# Designing a minibinder for an Erwiniaceae protein

The starting design is a 64-residue minibinder that lays a short strand along a strand of its target, the large polyvalent protein associated domain-containing protein from Erwiniaceae (possibly one domain of it). All structures and binding outcomes here are computed, and none come from measurement.

Target: MIQRSQGRQVVSHIRKDLKIEFPGVKFSVKKQSIDSISINWTNGPTEKEVRRIIVKYSSDFVEIKYIFTDRHYSDVMKRKAVEMIIRKFGRYLDGEEITLERFNKGELYHVGQVYFRHGQGVQGEIKATLENMKE

Starting design: GPVQILNRREMPEALEKDHALVREKAKSPEIRRQADEQAALYRKYGNPNYFVEFMDAVEEQRAE

Predicted complex (target, then binder):
Amino acid sequence: MIQRSQGRQVVSHIRKDLKIEFPGVKFSVKKQSIDSISINWTNGPTEKEVRRIIVKYSSDFVEIKYIFTDRHYSDVMKRKAVEMIIRKFGRYLDGEEITLERFNKGELYHVGQVYFRHGQGVQGEIKATLENMKE
Amino acid sequence: GPVQILNRREMPEALEKDHALVREKAKSPEIRRQADEQAALYRKYGNPNYFVEFMDAVEEQRAE
Repeated sequence: MIQRSQGRQVVSHIRKDLKIEFPGVKFSVKKQSIDSISINWTNGPTEKEVRRIIVKYSSDFVEIKYIFTDRHYSDVMKRKAVEMIIRKFGRYLDGEEITLERFNKGELYHVGQVYFRHGQGVQGEIKATLENMKE
Repeated sequence: GPVQILNRREMPEALEKDHALVREKAKSPEIRRQADEQAALYRKYGNPNYFVEFMDAVEEQRAE
């Protein structure tokens, strides 16, 4: 009963805002705990685009302390990002093959580190590519 | 206070910052151990509930 007060109202408002701004994208908006909300989606808009819509909920509520966003990527989208990186840097860098399988296993952090300012090698570059890709 | 909006990269950054502070400033070994346990659970499983439980422990330590 009390749980459907402010927190559930915020969940409902977020769902409506996201449906208006990103029709056709399926968002999971749920209470994560008594004081947090979790927003999950696959592909769709970037996290930056979603944050721009929901930032208005960051300063007005007493019962909610956190809103978590978590964008997931399909294998198709991850493969596209890997292929974009291969197109830029080649299938091999520092003698290491760049593949989706290795990206999924987290095996590309050391590959090409001197070429990327973030220090996470090809692994980080693929992540950054995904973060900027729209569906 | 204001609601924090955190994505997949920002949660571990916030956790590591607060965990370092708790380990340095913990009022008792028990509080330090509790924070270590909750942080380890978050790092192992990545579930936001463990992040919230960790932050609740940190907030409880500061409130005293």

Binder residues 3 to 6 form backbone hydrogen bonds with the target, while Val3 and Ile5 rest against its helix and neighboring residues. The binder's first and third helices cover target Tyr66 and Phe68, with salt bridges around the edges. Each candidate carries substitutions in the parent, the best binder so far.

## Candidate 1

Q: What is the predicted net effect on binding of Arg9Lys with Lys17Glu?

A: A net loss, and the parent stays. In the parent's first helix, Arg9 forms a salt bridge with target Glu131, while Lys17 has no lasting contact. Lysine keeps the positive charge with less reach, and glutamate reverses a charge. The candidate has no reliable pose, so neither change can be singled out.

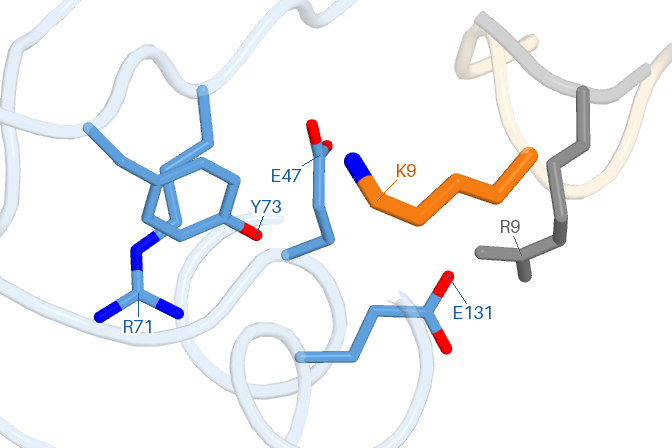
Arg9Lys near target Glu47, Arg71, Tyr73 and Glu131, with the old side chain gray, the new one orange and target residues blue. Throughout, dashed lines are the polar contacts of just the one model drawn; the discussion ignores those that don't recur across predictions.

## Candidate 2

Q: Is Gly1Phe with Val3Glu likely to strengthen binding?

A: No, it is predicted to weaken it greatly. Gly1 only grazes target Phe61, but Val3, just before the binder's strand, nestles among target Phe61, Ile64, Tyr66 and Ile67. A charge probably suits these oily surroundings poorly, though the bulky new terminus may also matter. No dependable pose emerges.

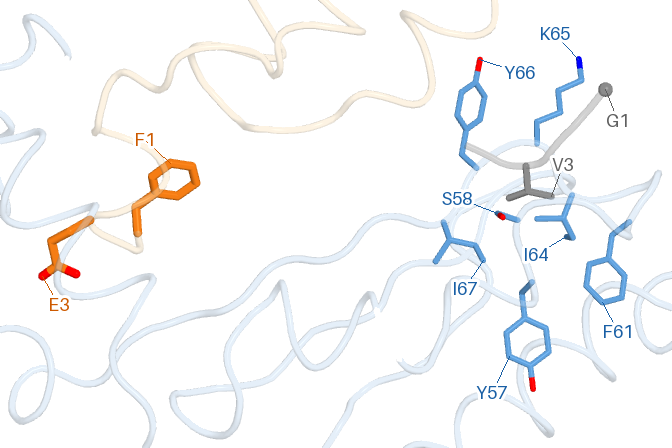
Val3Glu and Gly1Phe laid onto the parent's pose, near target Ser58, Phe61, Ile64 and Ile67.

## Candidate 3

Q: If we introduce Ile5Leu and Glu10Asp, should we expect the binder to improve?

A: No, expect a steep decline. Ile5, on the strand, lies against target Arg51, Ile54, Ser58 and Ile67, and Glu10, in the first helix, pairs with that arginine. Leucine branches differently and aspartate is shorter, so both could fit less well despite their similar chemistry. The candidate's placement is uncertain.

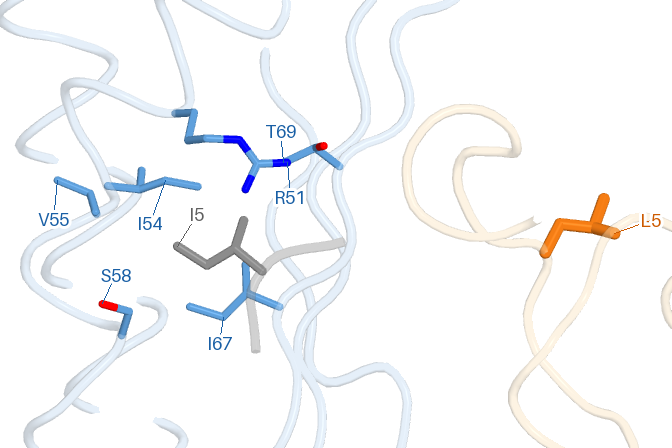
Ile5Leu laid onto the parent's pose, near target Arg51, Ile54, Val55 and Ile67.

## Candidate 4

Q: How does predicted binding change overall with Pro2Ala and Val3Thr?

A: It falls sharply, with no trustworthy pose. Pro2 only brushes the target but stiffens the binder's opening loop. Threonine keeps valine's shape while bringing a hydroxyl among largely nonpolar target side chains. Added flexibility or added polarity could be responsible.

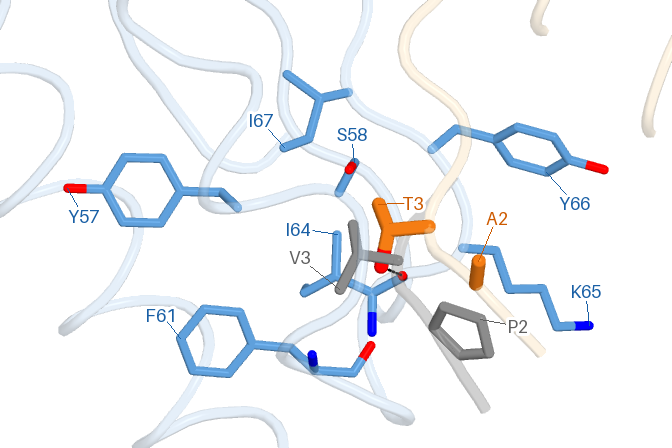
Val3Thr and Pro2Ala near target Ser58, Phe61, Ile64 and Ile67.

## Candidate 5

Q: Are Gln4Asn and Glu59Gln likely to tighten binding?

A: No, predicted binding is far weaker, and the pose is unresolved. Gln4 rests on target Tyr66 and bonds through its backbone to target Lys65 and Ile67. Asparagine is shorter and less suited to strands, which might disturb this pairing. Glu59Gln removes the charge behind the third helix's salt bridge to target Lys65, but its share is unknown.

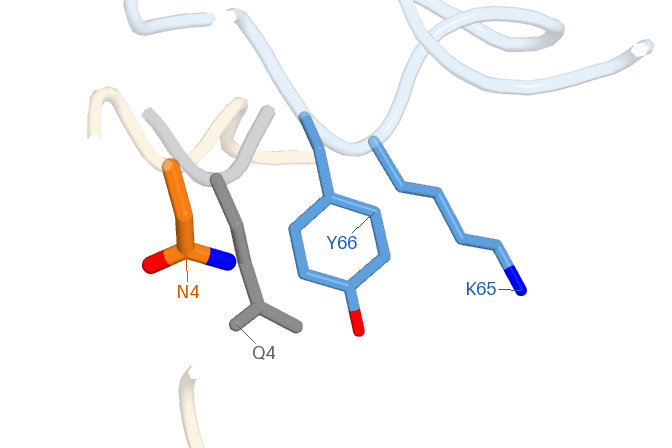
Gln4Asn beside target Lys65 and Tyr66.

## Candidate 6

Q: Should we expect improvement from Ile5Gln and Arg9Tyr?

A: No, expect a large decline. Glutamine puts a polar amide where Ile5 meets target Ile54 and Ile67, plausibly a poor exchange at a hydrophobic patch. Tyrosine also replaces the charge facing target Glu131 with a ring. Without a reliable pose, the cause remains open.

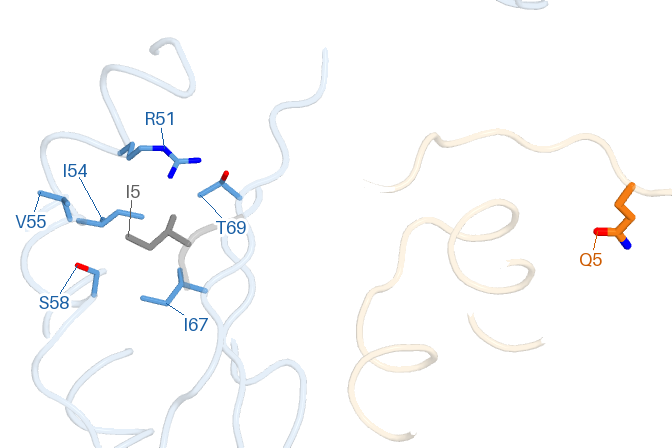
Ile5Gln laid onto the parent's pose, near target Arg51, Ile54, Val55 and Ile67.

## Candidate 7

Q: What net effect on binding is predicted for Val3Ser, Gln4Leu and Pro48Thr?

A: A large loss, with no settled pose. Serine offers less nonpolar surface than Val3, leucine removes the amide beside target Tyr66, and threonine replaces the third-helix proline touching target Gln32 and Phe68. Another poor result with a polar residue at position 3 suggests, without proving, that this site favors a hydrophobic one.

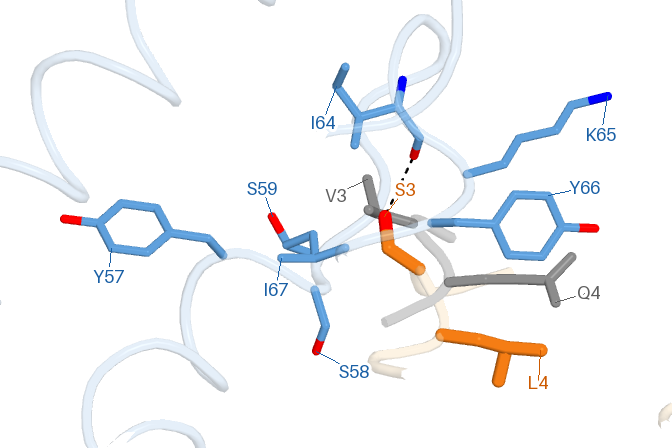
Val3Ser and Gln4Leu near target Ser58, Ile64, Tyr66 and Ile67.

## Candidate 8

Q: Is binding likely to strengthen with Val52Asn and Met55Tyr?

A: No, the prediction is much weaker binding. In the third helix, Val52 covers target Phe68 and Met55 covers target Tyr66. Asparagine is polar and tyrosine is bulkier and stiffer than methionine, so either may spoil the fit over these rings. The complex cannot be modelled with confidence.

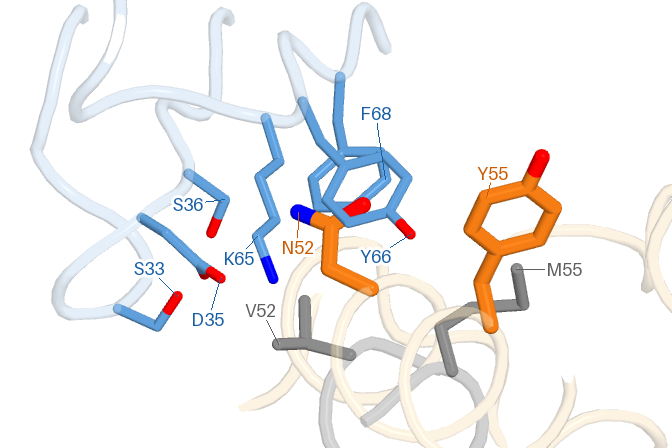
Val52Asn and Met55Tyr laid onto the parent's pose, near target Asp35, Tyr66 and Phe68.

## Candidate 9

Q: If we introduce Asn47Gln, Phe51Ala and Met55Leu, should we expect a better binder?

A: No, expect a much poorer one, with no dependable pose. Phe51, in the third helix, touches both target Tyr66 and Phe68, and alanine would probably leave a gap. Leucine also reshapes the side chain against target Tyr66, while loop residue Asn47 only skims target Gln32. The lost ring is a plausible but unisolated cause.

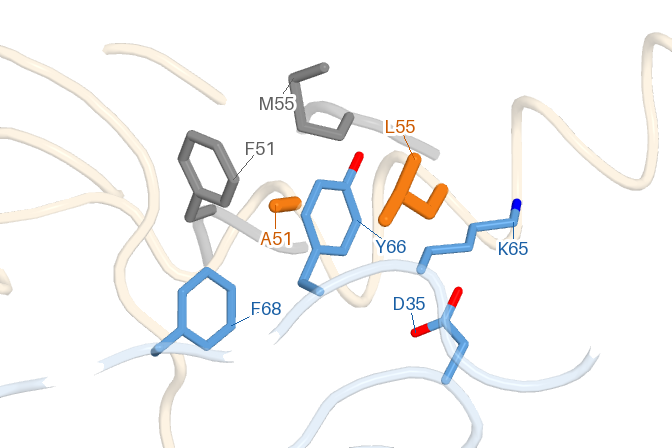
Met55Leu and Phe51Ala laid onto the parent's pose, near target Tyr66 and Phe68.

## Candidate 10

Q: What is the predicted net effect on binding of Met11Ile with Glu59Gln?

A: A net gain, and this becomes the parent. Ile11, in the first helix, keeps methionine's contact with target Phe68, and its stiffer side chain may sit better there. Gln59 gives up the salt bridge to target Lys65, so that bridge appears dispensable. This points toward Gln4Asn as the trouble in candidate 5, though it does not show which substitution helps here.

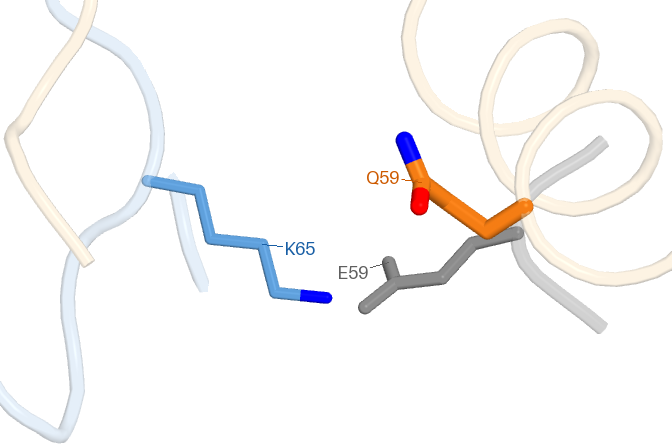
Glu59Gln beside target Lys65.

## Candidate 11

Q: Are Gly1Tyr and Gln4Val likely to strengthen binding?

A: No, they probably weaken it severely. Gly1 lightly touches the target loop from Ser59 to Phe61, where tyrosine adds considerable bulk. Valine generally suits strands, but may be too short to lie along target Tyr66 as Gln4 does. No reliable pose is available to check either idea.

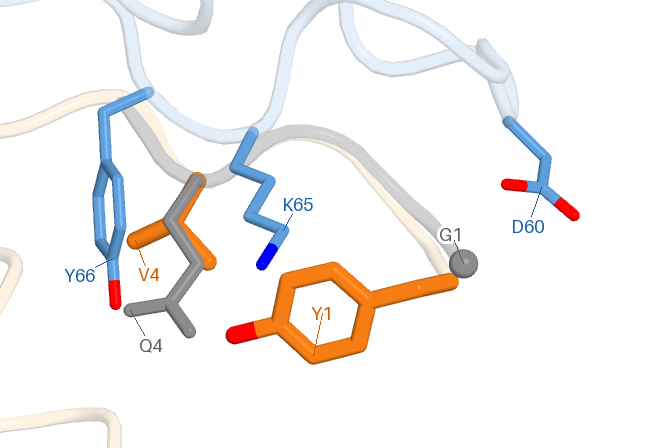
Gln4Val and Gly1Tyr near target Asp60, Lys65 and Tyr66.

## Candidate 12

Q: Should we expect the binder to improve with Gly1Ser and Gln4Ile?

A: No, expect a steep decline and an uncertain pose. Serine is small, so terminal bulk is an unlikely explanation. Asparagine, leucine, valine and isoleucine at position 4 have all accompanied large predicted losses. Glutamine's length and polar tip may suit the site beside target Tyr66, although it is never changed alone.

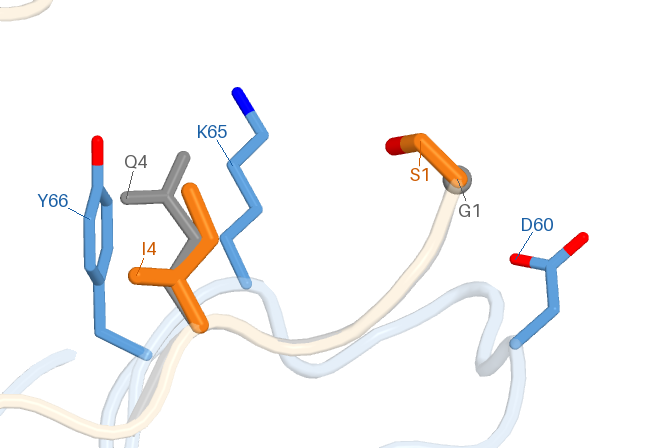
Gln4Ile and Gly1Ser near target Asp60, Lys65 and Tyr66.

## Candidate 13

Q: How do Leu6Phe and Asn49Ala affect predicted binding overall?

A: They bring a net loss. On the strand, Phe6 keeps leucine's backbone bonds to target Ile67 and Thr69 and its contact with target Phe68, and adds contact with target Tyr66. Ala49, in the third helix, loses asparagine's hydrogen bond to target Gln32.

Elsewhere, binder Phe51 leaves target Tyr66 and binder Glu10 loses its bridge to target Arg51, while binder Asp56 gains one to target Lys65. The larger ring may displace its neighbors, or the missing hydrogen bond may be the cost.

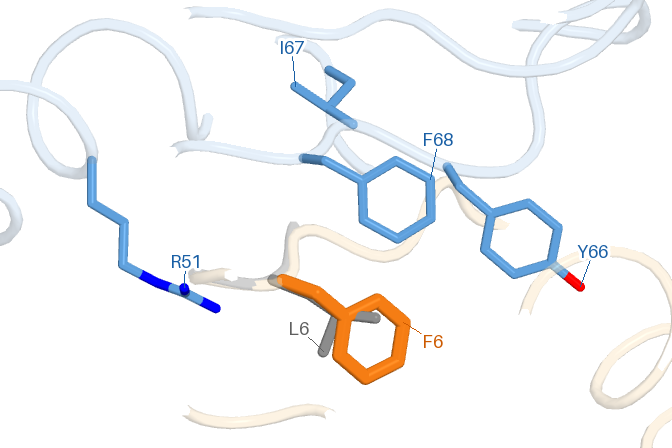
Leu6Phe near target Arg51, Tyr66, Ile67 and Phe68.

## Candidate 14

Q: Is Gly1Gln with Pro48Lys likely to strengthen binding?

A: Yes, a gain is predicted, and both carry forward. Lys48 keeps proline's contacts with target Gln32 and Phe68 and adds a salt bridge to target Asp70. Lysine seems well suited, with a nonpolar stem for the ring and a charged tip for the acid. Gln1 turns a glancing touch into a backbone hydrogen bond with target Asp60, so either may contribute.

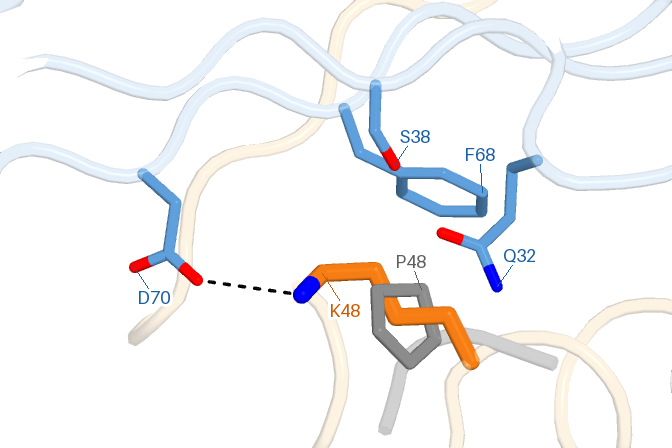
Pro48Lys near target Gln32, Ser38, Phe68 and Asp70.

## Candidate 15

Q: If we introduce Ala14Gln and Gln59Glu, should we expect improvement?

A: No, expect a large decline, with no credible pose. In this parent, Gln59 hydrogen-bonds to target Lys65 and Tyr66, and glutamate cannot donate hydrogen bonds as an amide does. Yet the starting design accommodates Glu59. Ala14 has no lasting target contact, so enlarging it might instead disturb the first helix's packing.

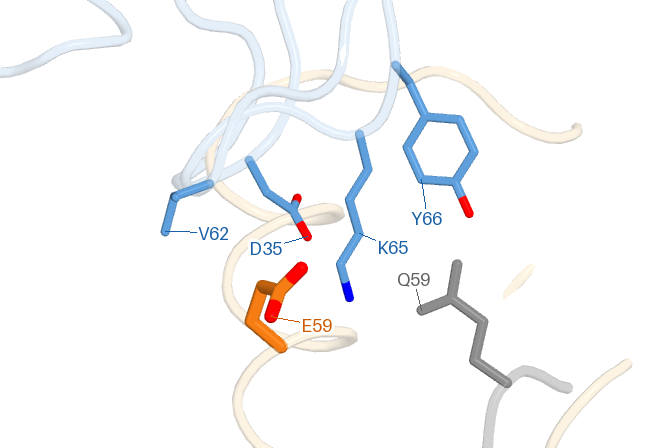
Gln59Glu laid onto the parent's pose, near target Asp35, Lys65 and Tyr66.

## Candidate 16

Q: What net change in binding is predicted for Arg9Lys with Lys44Glu?

A: A large loss. Arg9 still pairs with target Glu131 in the parent, while Lys44, in the second helix, makes no regular target contact. Reversing its charge could affect the binder's own fold, but the candidate has no reliable pose and the contacts do not settle the cause.

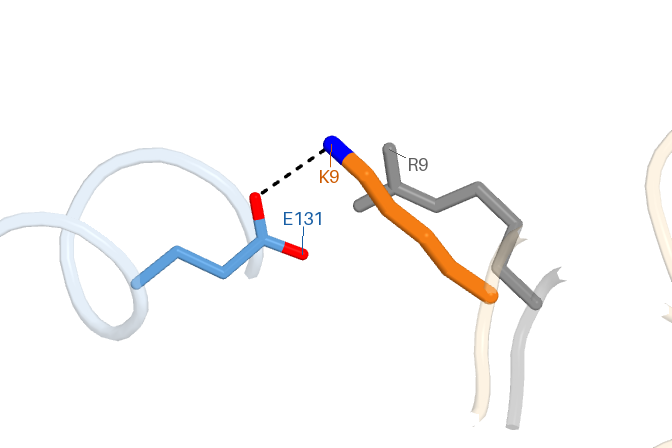
Arg9Lys near target Glu131.

## Candidate 17

Q: Are Arg9Lys and Ala26Ser likely to tighten binding?

A: No, predicted binding is far weaker and the pose is unclear. Alongside the shorter partner for target Glu131, serine adds a hydroxyl to a binder loop with no lasting target contact. These modest changes offer no evident reason for so large a drop.

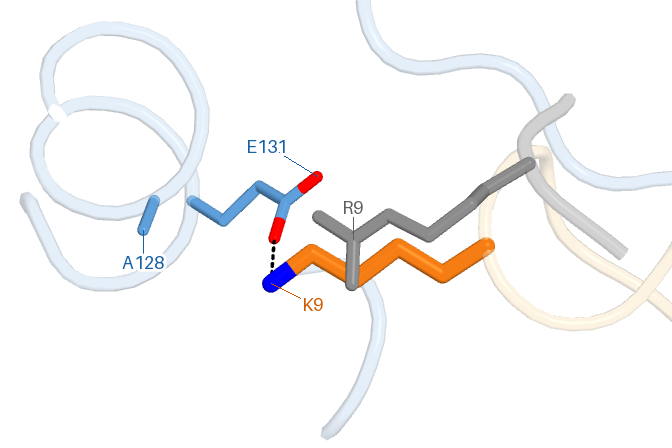
Arg9Lys near target Ala128 and Glu131.

## Candidate 18

Q: Should we expect a better binder from Arg9Lys and Asn47Asp?

A: No, expect a much worse one, without a dependable pose. Aspartate puts a negative charge where Asn47 grazes target Gln32, next to binder Lys48, and could upset the local charge pairing. Arg9Lys again has a companion, so its own effect stays unknown.

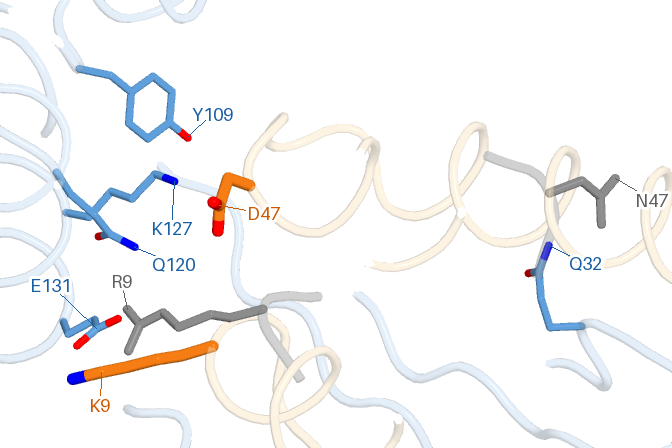
Arg9Lys and Asn47Asp with target Gln32, Lys127 and Glu131.

## Candidate 19

Q: What is the predicted net effect on binding of Arg9Lys, Pro12Ala and Gln34Arg?

A: A large gain, and all are kept. Lys9 loses the bridge to target Glu131, and binder Val3 no longer touches target Lys65. Positions 12 and 34, in the first and second helices, have no lasting target contact before or after, so the contacts do not explain the gain.

Alanine in place of proline may steady the first helix, but no substitution is isolated. The Glu131 bridge appears nonessential, and Arg9Lys alone cannot be blamed for the earlier losses.

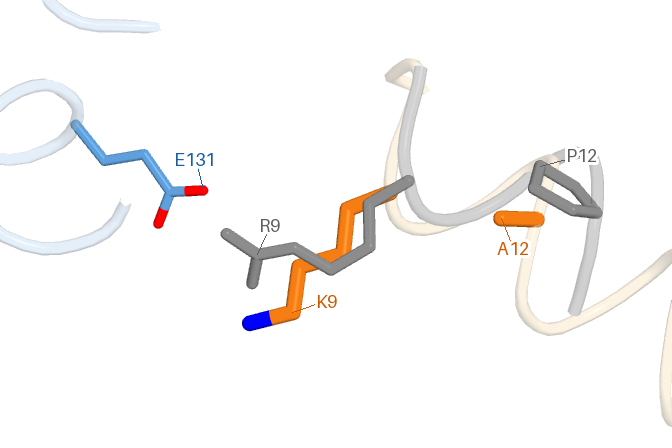
Arg9Lys and Pro12Ala with target Glu131.

## The resulting design

Candidate 19 is the best overall, with a confidently modelled interface and far better predicted binding than the start. It carries Gly1Gln, Arg9Lys, Met11Ile, Pro12Ala, Gln34Arg, Pro48Lys and Glu59Gln.

Final design: QPVQILNRKEIAEALEKDHALVREKAKSPEIRRRADEQAALYRKYGNKNYFVEFMDAVQEQRAE

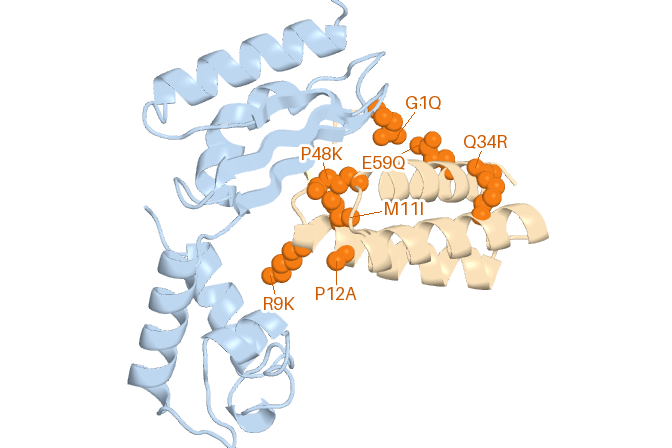
The final complex, with the target pale blue, the binder pale orange and side chains that differ from the start as orange spheres.

## What this target wants

The predictions favor a short binder strand paired with target Lys65 through Thr69. Val3 and Ile5 supply compact, branched hydrophobic side chains, the first against target Phe61 and Ile64 and the second against target Ile54 and Val55. Between them, they favor keeping glutamine at position 4, beside target Tyr66.

They also favor a nonpolar cover over target Tyr66 and Phe68, made from binder Leu6, Ile11, Phe51, Val52 and Met55. Around it, binder Arg8 and Lys48 offer positive charge to target Asp70, binder Glu10 pairs with target Arg51, and binder Asn49 hydrogen-bonds to target Gln32. The starting salt bridges to target Lys65 and Glu131 appear optional.

Since substitutions always come in combination, the cautions are inferences. The predictions disfavor polar residues at binder positions 3, 5 and 52, shorter or purely hydrophobic replacements for Gln4, and resizing the side chains that cover target Tyr66 and Phe68.